Target: Ribosome-binding factor A, from an unclassified Cyanobacterium (possibly one domain of it): MANSRRIEKVSSLIKREVSQMLINEIKDDRVGAGMVSITHVEVSGDLQHAKVFVSIYGTSEAKKETMEGLKACTSFVRRSLGQKINLRHTPEIRFMEDSSLEKGDQLIQLINRITPLEEEEVGAEE
Starting binder, a 64-residue minibinder: DEEEKEFIRDFLIQFLYWLKRQHRRRLRREYRKNGGKISKEVYDKLDKEYEKQQAEVRKELDKL

Predicted structure:
């Protein structure tokens, strides 16, 4: 059973590496339907399971498409993590949609300030 | 405070890549809609919107 400091360190590593994969390695077009941001990672005490919580900006349809793409990439993400993180056992990865109650609100406000057309792009014109 | 700046920076970098993906997706949709071609007017409009959005995000990055 890992202590809380090690769990937090592993969680931070997974968050960083999966964020990079979203940019550079995951090629499933569905993952780009919404704007994905990893809000936090919960790692089990035995380091065998990791829940990767994501906030997705977009319409309900874009969010659904994004989650389907992420789910389809779970095996790839875990395998890639195993190559990047020095752990005896790479955690099983599960993507979870985060509610937009806290960190999501801050991120949404920032997006809306910079690109207010994104909701119109997803909902109105298409 | 420094952690918040780093989080926002990482978010804005992901935002830039997402904007690039969205631009590509919009162009692809227009090509499919019009039988594999896109007018210069539509292309320039989409390109201008993308460049404007990209510039806004980079401006926010520079403030960090």
């Amino acid at each position: 059973m890992a202590n809380s400091r090690r769990i937090e360190k592993v969680s931070s590593l997974i968050k960083r590496e999966v964020s990079q994969m979203l940019i550079n390695e995951i090629k499933d077009d569905r993952v780009g339907a919404g704007m994905v941001s990893i809000t936090h990672v919960e790692v089990s005490g035995d380091l065998q399971h990791a829940k990767v919580f994501v906030s997705i900006y977009g319409t309900s349809e874009a969010k659904k498409e994004t989650m389907e793409g992420l789910k389809a990439c779970t095996s790839f993400v875990r395998r890639s993590l195993g190559q990047k993180i020095n752990l005896r056992h790479t955690p099983e990865i599960r993507f979870m949609e985060d509610s937009s109650l806290e960190k999501g609100d801050q991120l949404i406000q920032l997006i809306n300030r910079i690109t207010p057309l994104e909701e119109e792009e997803v909902g109105a014109e298409e | 405070d420094e952690e918040e700046k780093e989080f926002i920076r990482d978010f804005l970098i992901q935002f830039l890549y997402w904007l690039k993906r969205q631009h590509r997706r919009r162009l692809r949709r227009e090509y499919r809609k019009n039988g594999g071609k896109i007018s210069k007017e539509v292309y320039d409009k989409l390109d201008k919107e993308y460049e404007k959005q990209q510039a806004e995000v980079r401006k926010e990055l520079d403030k960090l």

Every structure and binding outcome described here is computed from modelled complexes of target and binder; none has been measured.

## Candidate 1: positions 11, 19, 33 and 60

The model suggests that Phe11Ile/Leu19Lys/Lys33Arg/Glu60Ala leaves affinity for the target about where it was. In the baseline, Phe11 on the binder's first helix packs against the target's Met35, Ser37, Leu107 and Ile111. Ile11 touches Leu107 and Leu110 instead. Position 19 loses a marginal contact with Thr115, position 33 faces no target residue either way, and Ala60, on the second helix, still grazes Ile114. Binder Gln14 also loses its hydrogen bond to the backbone of Ser19. Isoleucine is still hydrophobic, which may help position 11 tolerate the swap. The baseline stays as it was.

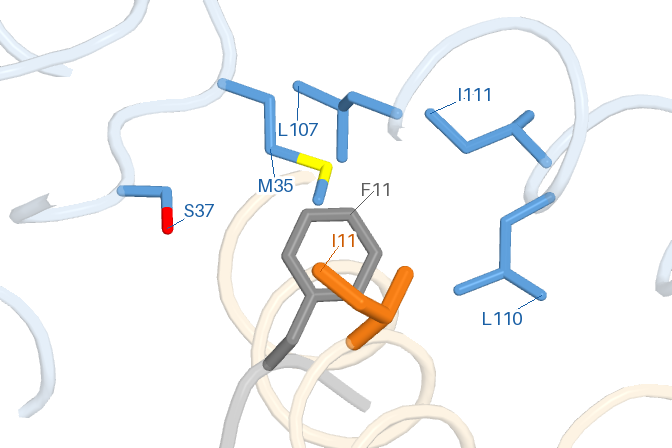
Close-up of Phe11Ile near target residues Met35, Ser37, Leu107, Leu110 and Ile111, with the old side chain in gray, the new one in orange and the target's residues in blue. Here and below, any dashes link polar atoms that lie close in one sampled model; the text goes by what most predictions agree on, which may be fewer bonds.

## Candidate 2: positions 4, 7, 11 and 15

Following Glu4Arg/Phe7Tyr/Phe11Leu/Phe15Tyr, the modelled binder–target complex shows impaired binding. All four residues sit on helix 1. In the baseline, Phe7 packs on Leu107, Phe11 on Met35, Ser37, Leu107 and Ile111, and Phe15 on Ile111, Ile114 and Thr115, while Glu4 lies at the edge near Gln106. The new complex is not modelled confidently enough to read its contacts. One possible factor is that tyrosine brings a polar hydroxyl to two greasy sites, but the edits came together and cannot be separated. None is kept.

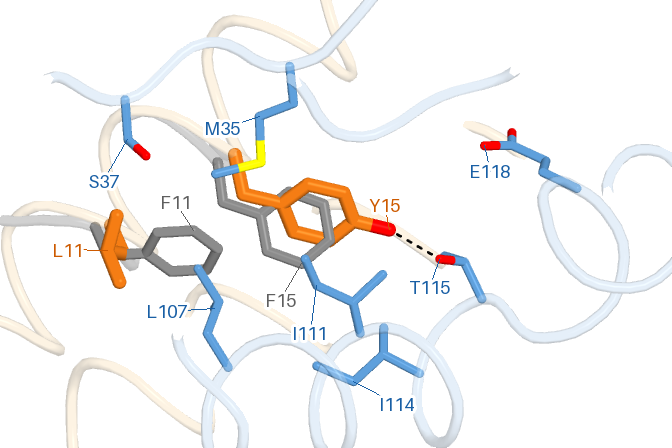
Close-up of Phe15Tyr and Phe11Leu, with target residues including Met35, Leu107, Ile111 and Ile114.

## Candidate 3: positions 13, 14, 15 and 18

Note on Ile13Lys/Gln14Met/Phe15Leu/Trp18Phe: predicted binding goes down. In the baseline, Gln14 hydrogen-bonds to the backbone of Ser19 and packs on Ile23, which Ile13 also grazes. Trp18 hydrogen-bonds to the backbone of Gly32 and Gly34 and packs on Gly34 and Met35. Phenylalanine and methionine cannot make such side-chain hydrogen bonds, a plausible part of the loss. No reliable new contacts are available to test that, and the four edits are not isolated. The baseline is unchanged.

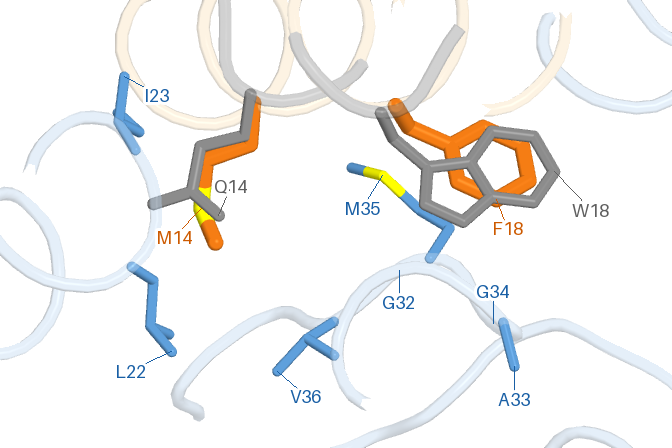
Close-up of Gln14Met and Trp18Phe, with target residues including Leu22, Ile23, Gly34 and Met35.

## Candidate 4: positions 11, 14, 15 and 22

Per the model, Phe11Leu/Gln14Leu/Phe15Leu/Gln22Glu probably impairs recognition of the target, and by a wide margin. Two aromatic residues that pack against the target's hydrophobic surface shrink to leucine, Gln14 gives up its polar group, and Gln22, which lies close to Gly32 and Ala33, gains a negative charge. Less aromatic surface at 11 and 15 could contribute, though the uncertain new pose leaves that open. The baseline carries on without these edits.

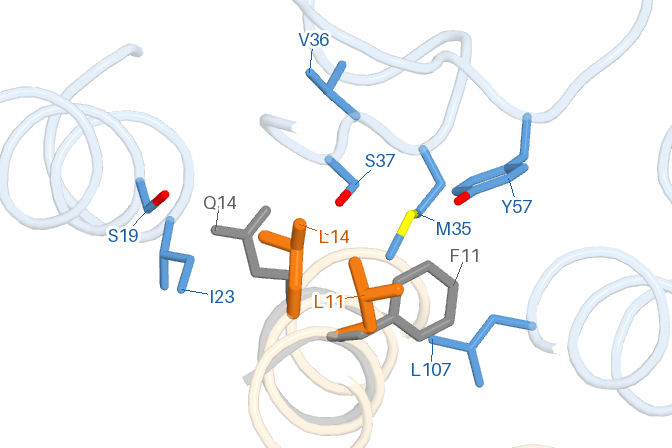
Close-up of Phe11Leu and Gln14Leu, with target residues including Ser19, Ile23, Met35 and Leu107.

## Candidate 5: position 10

With Asp10Leu, the overall complex seems about as tightly bound in the model. Position 10, on helix 1, has no lasting contact with the target before or after the edit. Elsewhere, the modelled interface loses Gln14's hydrogen bond to Ser19 and two salt bridges, Arg25 with Glu65 and Arg28 with Asp29. Why those losses cost so little is not clear from the contacts. Asp10 remains in the baseline.

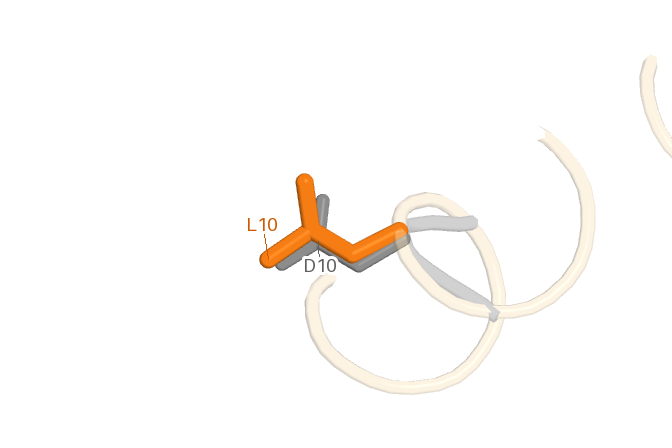
Close-up of Asp10Leu, with the old binder laid onto the new pose; no target residue is close enough to be drawn.

## Candidate 6: positions 15 and 25

Introducing Phe15Val/Arg25Thr into the binder is predicted to decrease its affinity for the target. In the baseline, Arg25 is a busy residue: it forms salt bridges with Asp29 and Glu65, hydrogen-bonds to the backbone of Asp29 and packs on Ala33. Threonine is uncharged, so it cannot replace those salt bridges, which probably matters here. Valine is also much smaller than the phenylalanine that packs on Ile111, Ile114 and Thr115. The shares of the two edits are unknown, and neither is adopted.

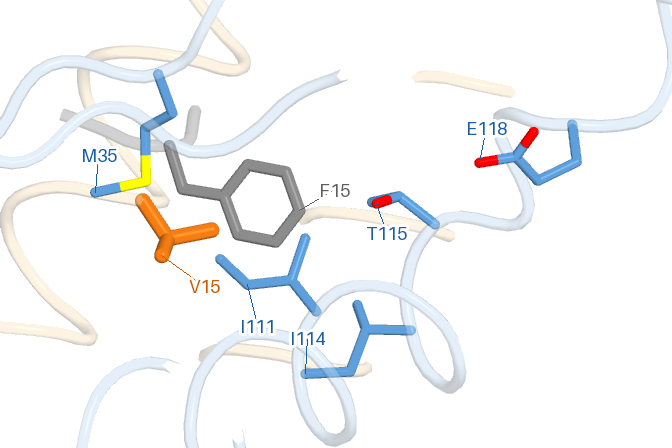
Close-up of Phe15Val, with target residues including Met35, Ile111, Ile114 and Thr115.

## Candidate 7: positions 21 and 60

The model suggests that Arg21Gln/Glu60Ser leaves affinity for the target roughly where it was. Arg21 starts with hydrogen bonds to the backbone of Leu22 and Ile26; Gln21 makes no lasting contact. At the second helix, Ser60 swaps a marginal touch on Arg113 and Ile114 for one on Leu110. Meanwhile, the neighbouring Gln22 gains a hydrogen bond to the backbone of Gly32, which may partly compensate. The baseline keeps Arg21 and Glu60.

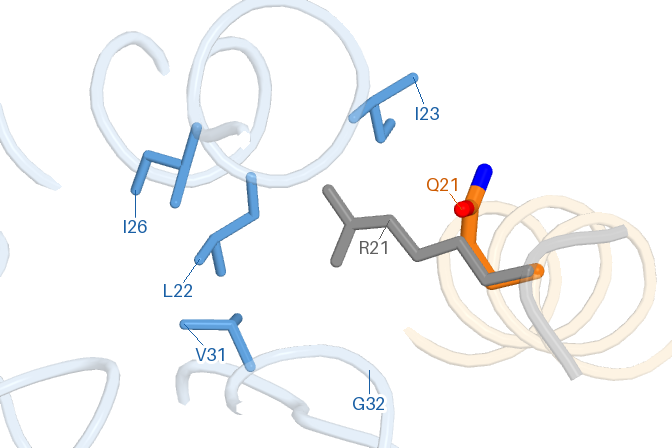
Close-up of Arg21Gln, with target residues including Leu22, Ile23, Ile26 and Gly32.

## Candidate 8: positions 14 and 17

Following Gln14Pro/Tyr17Phe, the modelled complex shows impaired binding. Both baseline residues pack on Ile23, and Gln14 also hydrogen-bonds to the backbone of Ser19. Proline is a poor fit inside a helix, so Gln14Pro may disturb helix 1 itself, although the pair is not separated and the new contacts are uncertain. Both original residues stay.

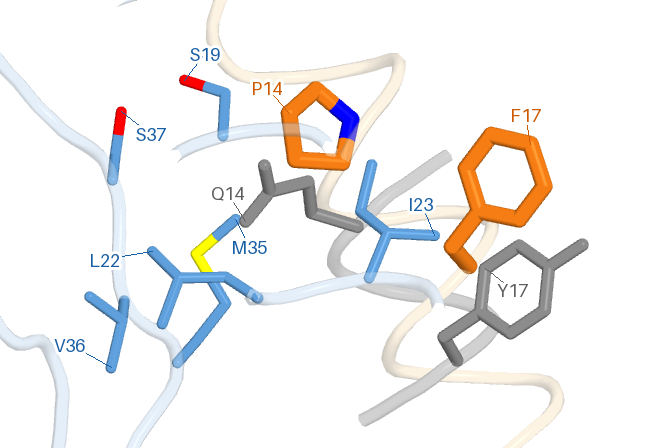
Close-up of Gln14Pro and Tyr17Phe, with target residues including Ser19, Leu22 and Ile23.

## Candidate 9: positions 13 and 17

Note on Ile13Leu/Tyr17Asn: predicted binding goes up, and by a large step. Leu13 grazes Ile23 much as Ile13 did. Asn17 still packs on Ile23 and adds a hydrogen bond to the backbone of Leu22. Its polar amide, smaller than a tyrosine ring, seems to suit this spot. Arg21 also gains a hydrogen bond to the backbone of Asp28. The two edits are not tested apart, so credit stays shared. Both enter the baseline.

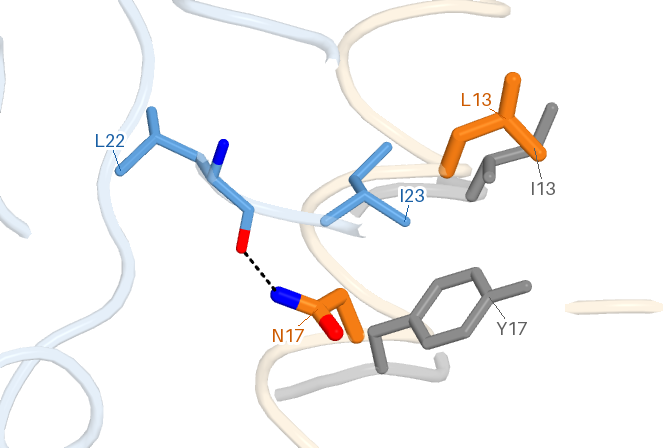
Close-up of Tyr17Asn and Ile13Leu, with target residues Leu22 and Ile23.

## Candidate 10: positions 11, 14, 15 and 18

Per the model, Phe11Asp/Gln14Leu/Phe15Leu/Trp18Tyr probably enhances recognition of the target. Asp11 hydrogen-bonds to Ser37 and keeps packing on Leu107. Leu14 loses the Ser19 hydrogen bond but still covers Leu22 and Ile23; Leu15 packs on Met35, Leu110 and Ile111; Tyr18 stays on Gly34 and Met35. Nearby, Glu3 now hydrogen-bonds to Ser12, Glu6 forms a salt bridge with Arg16, and Phe7 moves from Leu107 to Lys15. The new polar and charged pairings may explain the gain, but no single edit can claim it. All four join the baseline.

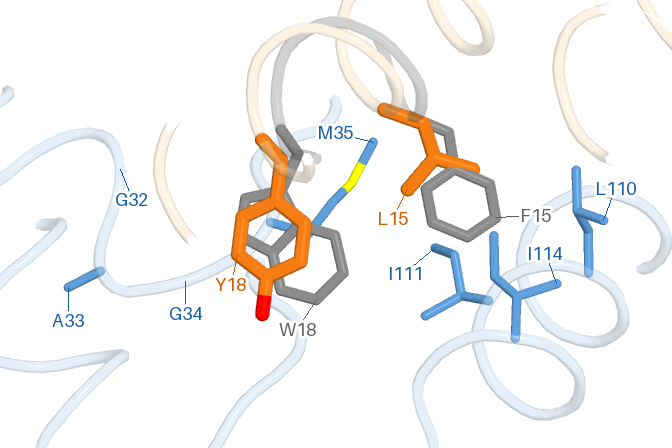
Close-up of Trp18Tyr and Phe15Leu, with target residues including Gly34, Met35, Leu110 and Ile111.

## Candidate 11: position 14

With Leu14Met, the overall complex seems far more loosely bound in the model. Yet Met14 packs on Leu22 and Ile23, just as Leu14 does, and also reaches Ser19. The contacts therefore do not explain the drop. Because this edit stands alone, it does show a clear predicted preference for leucine over methionine in this baseline, which keeps Leu14.

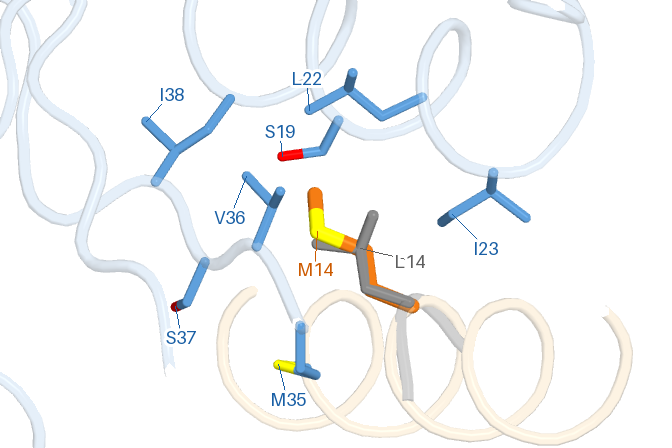
Close-up of Leu14Met, with target residues including Ser19, Leu22 and Ile23.

## Candidate 12: position 16

Introducing Leu16Gln into the binder is predicted to leave its affinity for the target about unchanged. Position 16 is on helix 1 but has no lasting target contact with either side chain, which fits the small effect. The baseline retains Leu16.

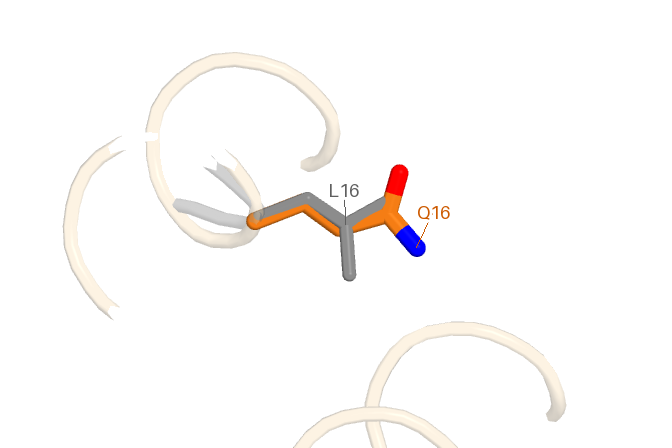
Close-up of Leu16Gln; no target residue is close enough to be drawn.

## Candidate 13: positions 3, 7, 19 and 48

The model suggests that Glu3Phe/Phe7Gln/Leu19Ile/Lys48Arg leaves affinity for the target lower than before. Phe3 cannot replace Glu3's side-chain hydrogen bond to Ser12. Phe7 packs on Ser12, Lys15 and Arg16, whereas Gln7 makes only marginal contacts. Ile19 keeps its predecessor's light touch on Ile114 and Thr115, and position 48 meets no target residue. Asp10 also loses its salt bridge with Arg16. Weaker contacts at this end of helix 1 are a likely cause, with the edits' shares unresolved. The baseline stands.

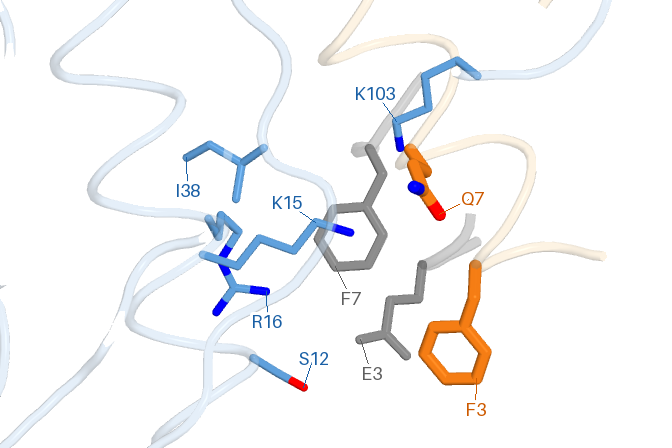
Close-up of Phe7Gln and Glu3Phe, with target residues including Ser12, Lys15 and Arg16.

## Candidate 14: positions 12 and 13

Following Leu12Val/Leu13Val, the modelled complex shows severely impaired binding. Leu12 only grazes Leu110, and Val12 loses even that. Leu13 packs on Ile23, a contact that becomes marginal with valine, whose shorter side chain may not reach as well. Glu3, Glu6 and Phe7 also lose their contacts with Ser12, Arg16 and Lys15, respectively. New contacts by Arg21, Arg25 and Glu60 do not make up for this. Both leucines stay.

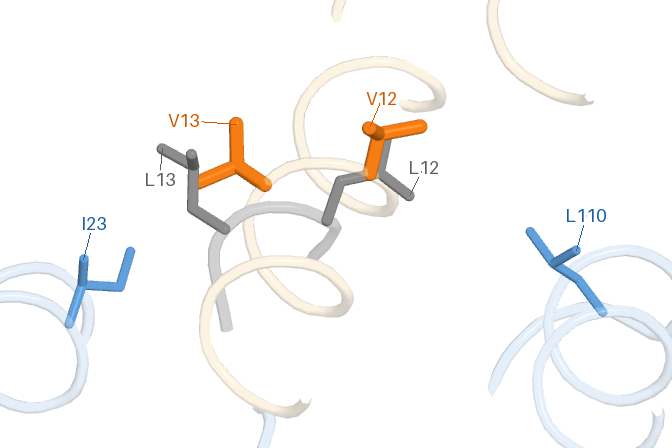
Close-up of Leu13Val and Leu12Val, with target residues Ile23 and Leu110.

## Candidate 15: positions 15, 18, 25 and 52

Note on Leu15Arg/Tyr18Gln/Arg25Asn/Lys52Asn: predicted binding goes down sharply. Arg15 would place a positive charge where leucine packs on Met35, Leu110 and Ile111. Gln18 replaces the ring resting on Gly34 and Met35, and Asn25 lacks the charge that pairs with Asp29 and Glu65. Lys52 has no target contact to lose. These mismatches in polarity and charge plausibly add up, but the new pose is too uncertain to apportion them. Nothing is carried forward.

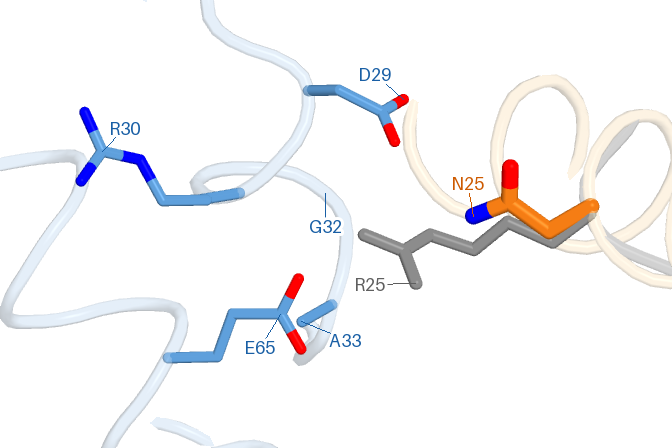
Close-up of Arg25Asn, with the variant laid onto the earlier design's pose and target residues including Asp29, Ala33 and Glu65.

## Candidate 16: positions 11 and 15

Per the model, Asp11Glu/Leu15Phe probably impairs recognition of the target, again strongly. At the edited sites the contacts look healthy: Glu11 keeps the Ser37 hydrogen bond and the Leu107 packing, and Phe15 adds Ile114 to leucine's partners. The losses lie elsewhere, in Glu3's bond to Ser12 and Phe7's packing on Lys15 and Arg16. Perhaps the larger side chains fit less well here, but the pair is not separated. Asp11 and Leu15 remain.

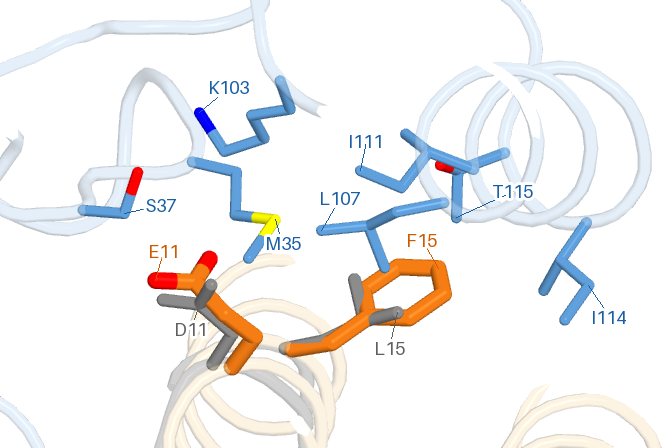
Close-up of Leu15Phe and Asp11Glu, with target residues including Met35, Ser37, Leu107 and Ile111.

## Candidate 17: position 10

With Asp10Leu, the overall complex seems more tightly bound in the model. This edit made little difference on the starting design, but the baseline around it has since changed. Asp10 now forms a salt bridge with Arg16, hydrogen-bonds to Gln20 and packs on Ser19. Leu10 gives up the polar links and packs on Arg16 and Ser19. The contact list alone would not have foretold a gain. Leu10 enters the baseline.

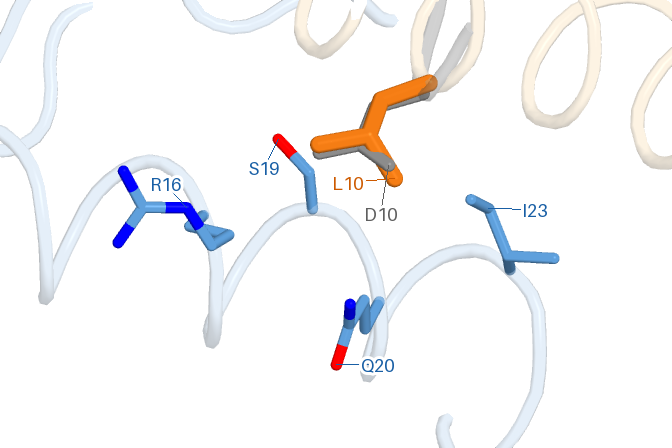
Close-up of Asp10Leu, with target residues including Arg16, Ser19 and Gln20.

## Candidate 18: positions 3, 18, 26 and 30

Introducing Glu3Trp/Tyr18Ile/Arg26Phe/Glu30Met into the binder is predicted to decrease its affinity for the target. There is no shortage of new packing: Trp3 on Ser12 and Arg16, Ile18 on Gly32, Met35 and Val36, Phe26 on Glu119 and Val122. Met30 touches nothing. However, salt bridges from Glu6 to Arg16 and from Arg25 to Asp29 disappear, and that lost charge pairing may outweigh the added hydrophobic contact. The baseline is kept intact.

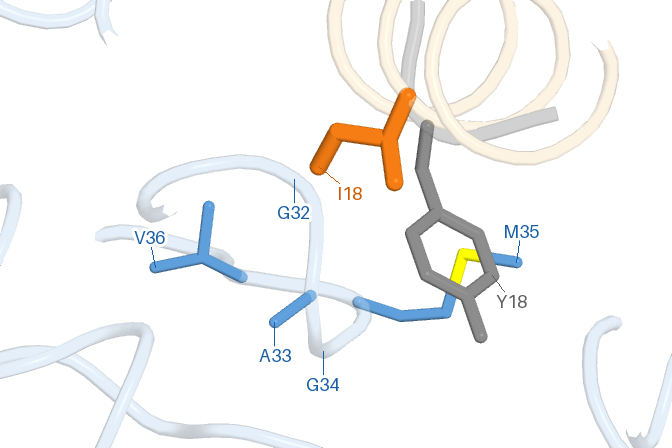
Close-up of Tyr18Ile, with target residues including Gly32, Gly34, Met35 and Val36.

## Candidate 19: position 11

The model suggests that Asp11Leu leaves affinity for the target far lower than before. Leu11 still packs on Leu107, but its side chain cannot form the hydrogen bond that Asp11 makes to Ser37. Glu3 and Glu6 also lose their contacts with Ser12 and Arg16. As a lone edit, this ties the loss to position 11, where a polar partner for Ser37 seems to matter. Asp11 stays.

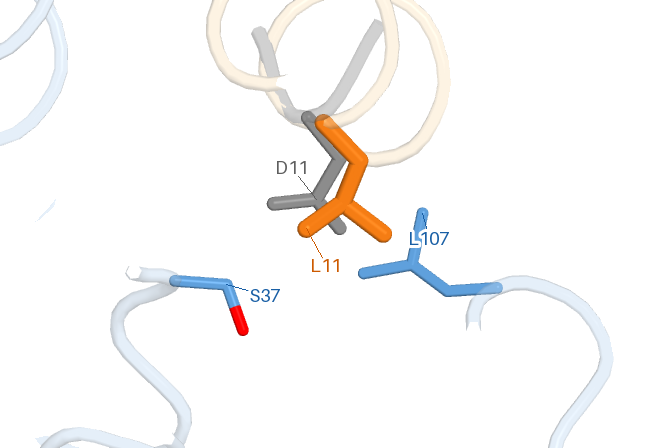
Close-up of Asp11Leu, with target residues Ser37 and Leu107.

The overall best is therefore the baseline from candidate 17, predicted to bind far better than the starting design. It carries Asp10Leu, Phe11Asp, Ile13Leu, Gln14Leu, Phe15Leu, Tyr17Asn and Trp18Tyr.

Final binder: DEEEKEFIRLDLLLLLNYLKRQHRRRLRREYRKNGGKISKEVYDKLDKEYEKQQAEVRKELDKL

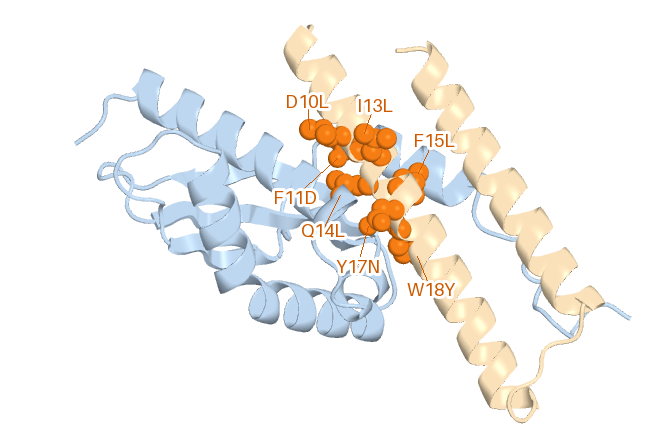
The whole final complex, with the target in pale blue, the binder in pale orange and the side chains that differ from the start as orange spheres.

## What this target wants from a binder

The predictions favor a first helix that does most of the work, mixing hydrophobic and polar contacts. In the final design, leucines at 13, 14 and 15 cover Ile23, Leu22 and the Met35/Leu110/Ile111 patch. Methionine at 14 is clearly disfavored there; valine at 13 and arginine or phenylalanine at 15 appear only in losing combinations. Leucine at 10 helps in the later baseline, though not in the first.

Position 11 favors aspartate, which meets Ser37; leucine there is costly. Asparagine at 17 and tyrosine at 18 belong to winning combinations, so their individual value is less certain. Toward the helix's start, Glu3, Glu6 and Phe7 engage Ser12, Lys15 and Arg16, and candidates that replace Glu3 or Phe7 do worse, always alongside other edits. Farther along, Arg25 pairs with Asp29 and Glu65, and uncharged replacements appear only in weaker candidates.

Positions 16 and 33 look tolerant because they lack target contacts. The broader caution is that more packing does not guarantee a better prediction, and the same edit can fare differently once its neighbours change.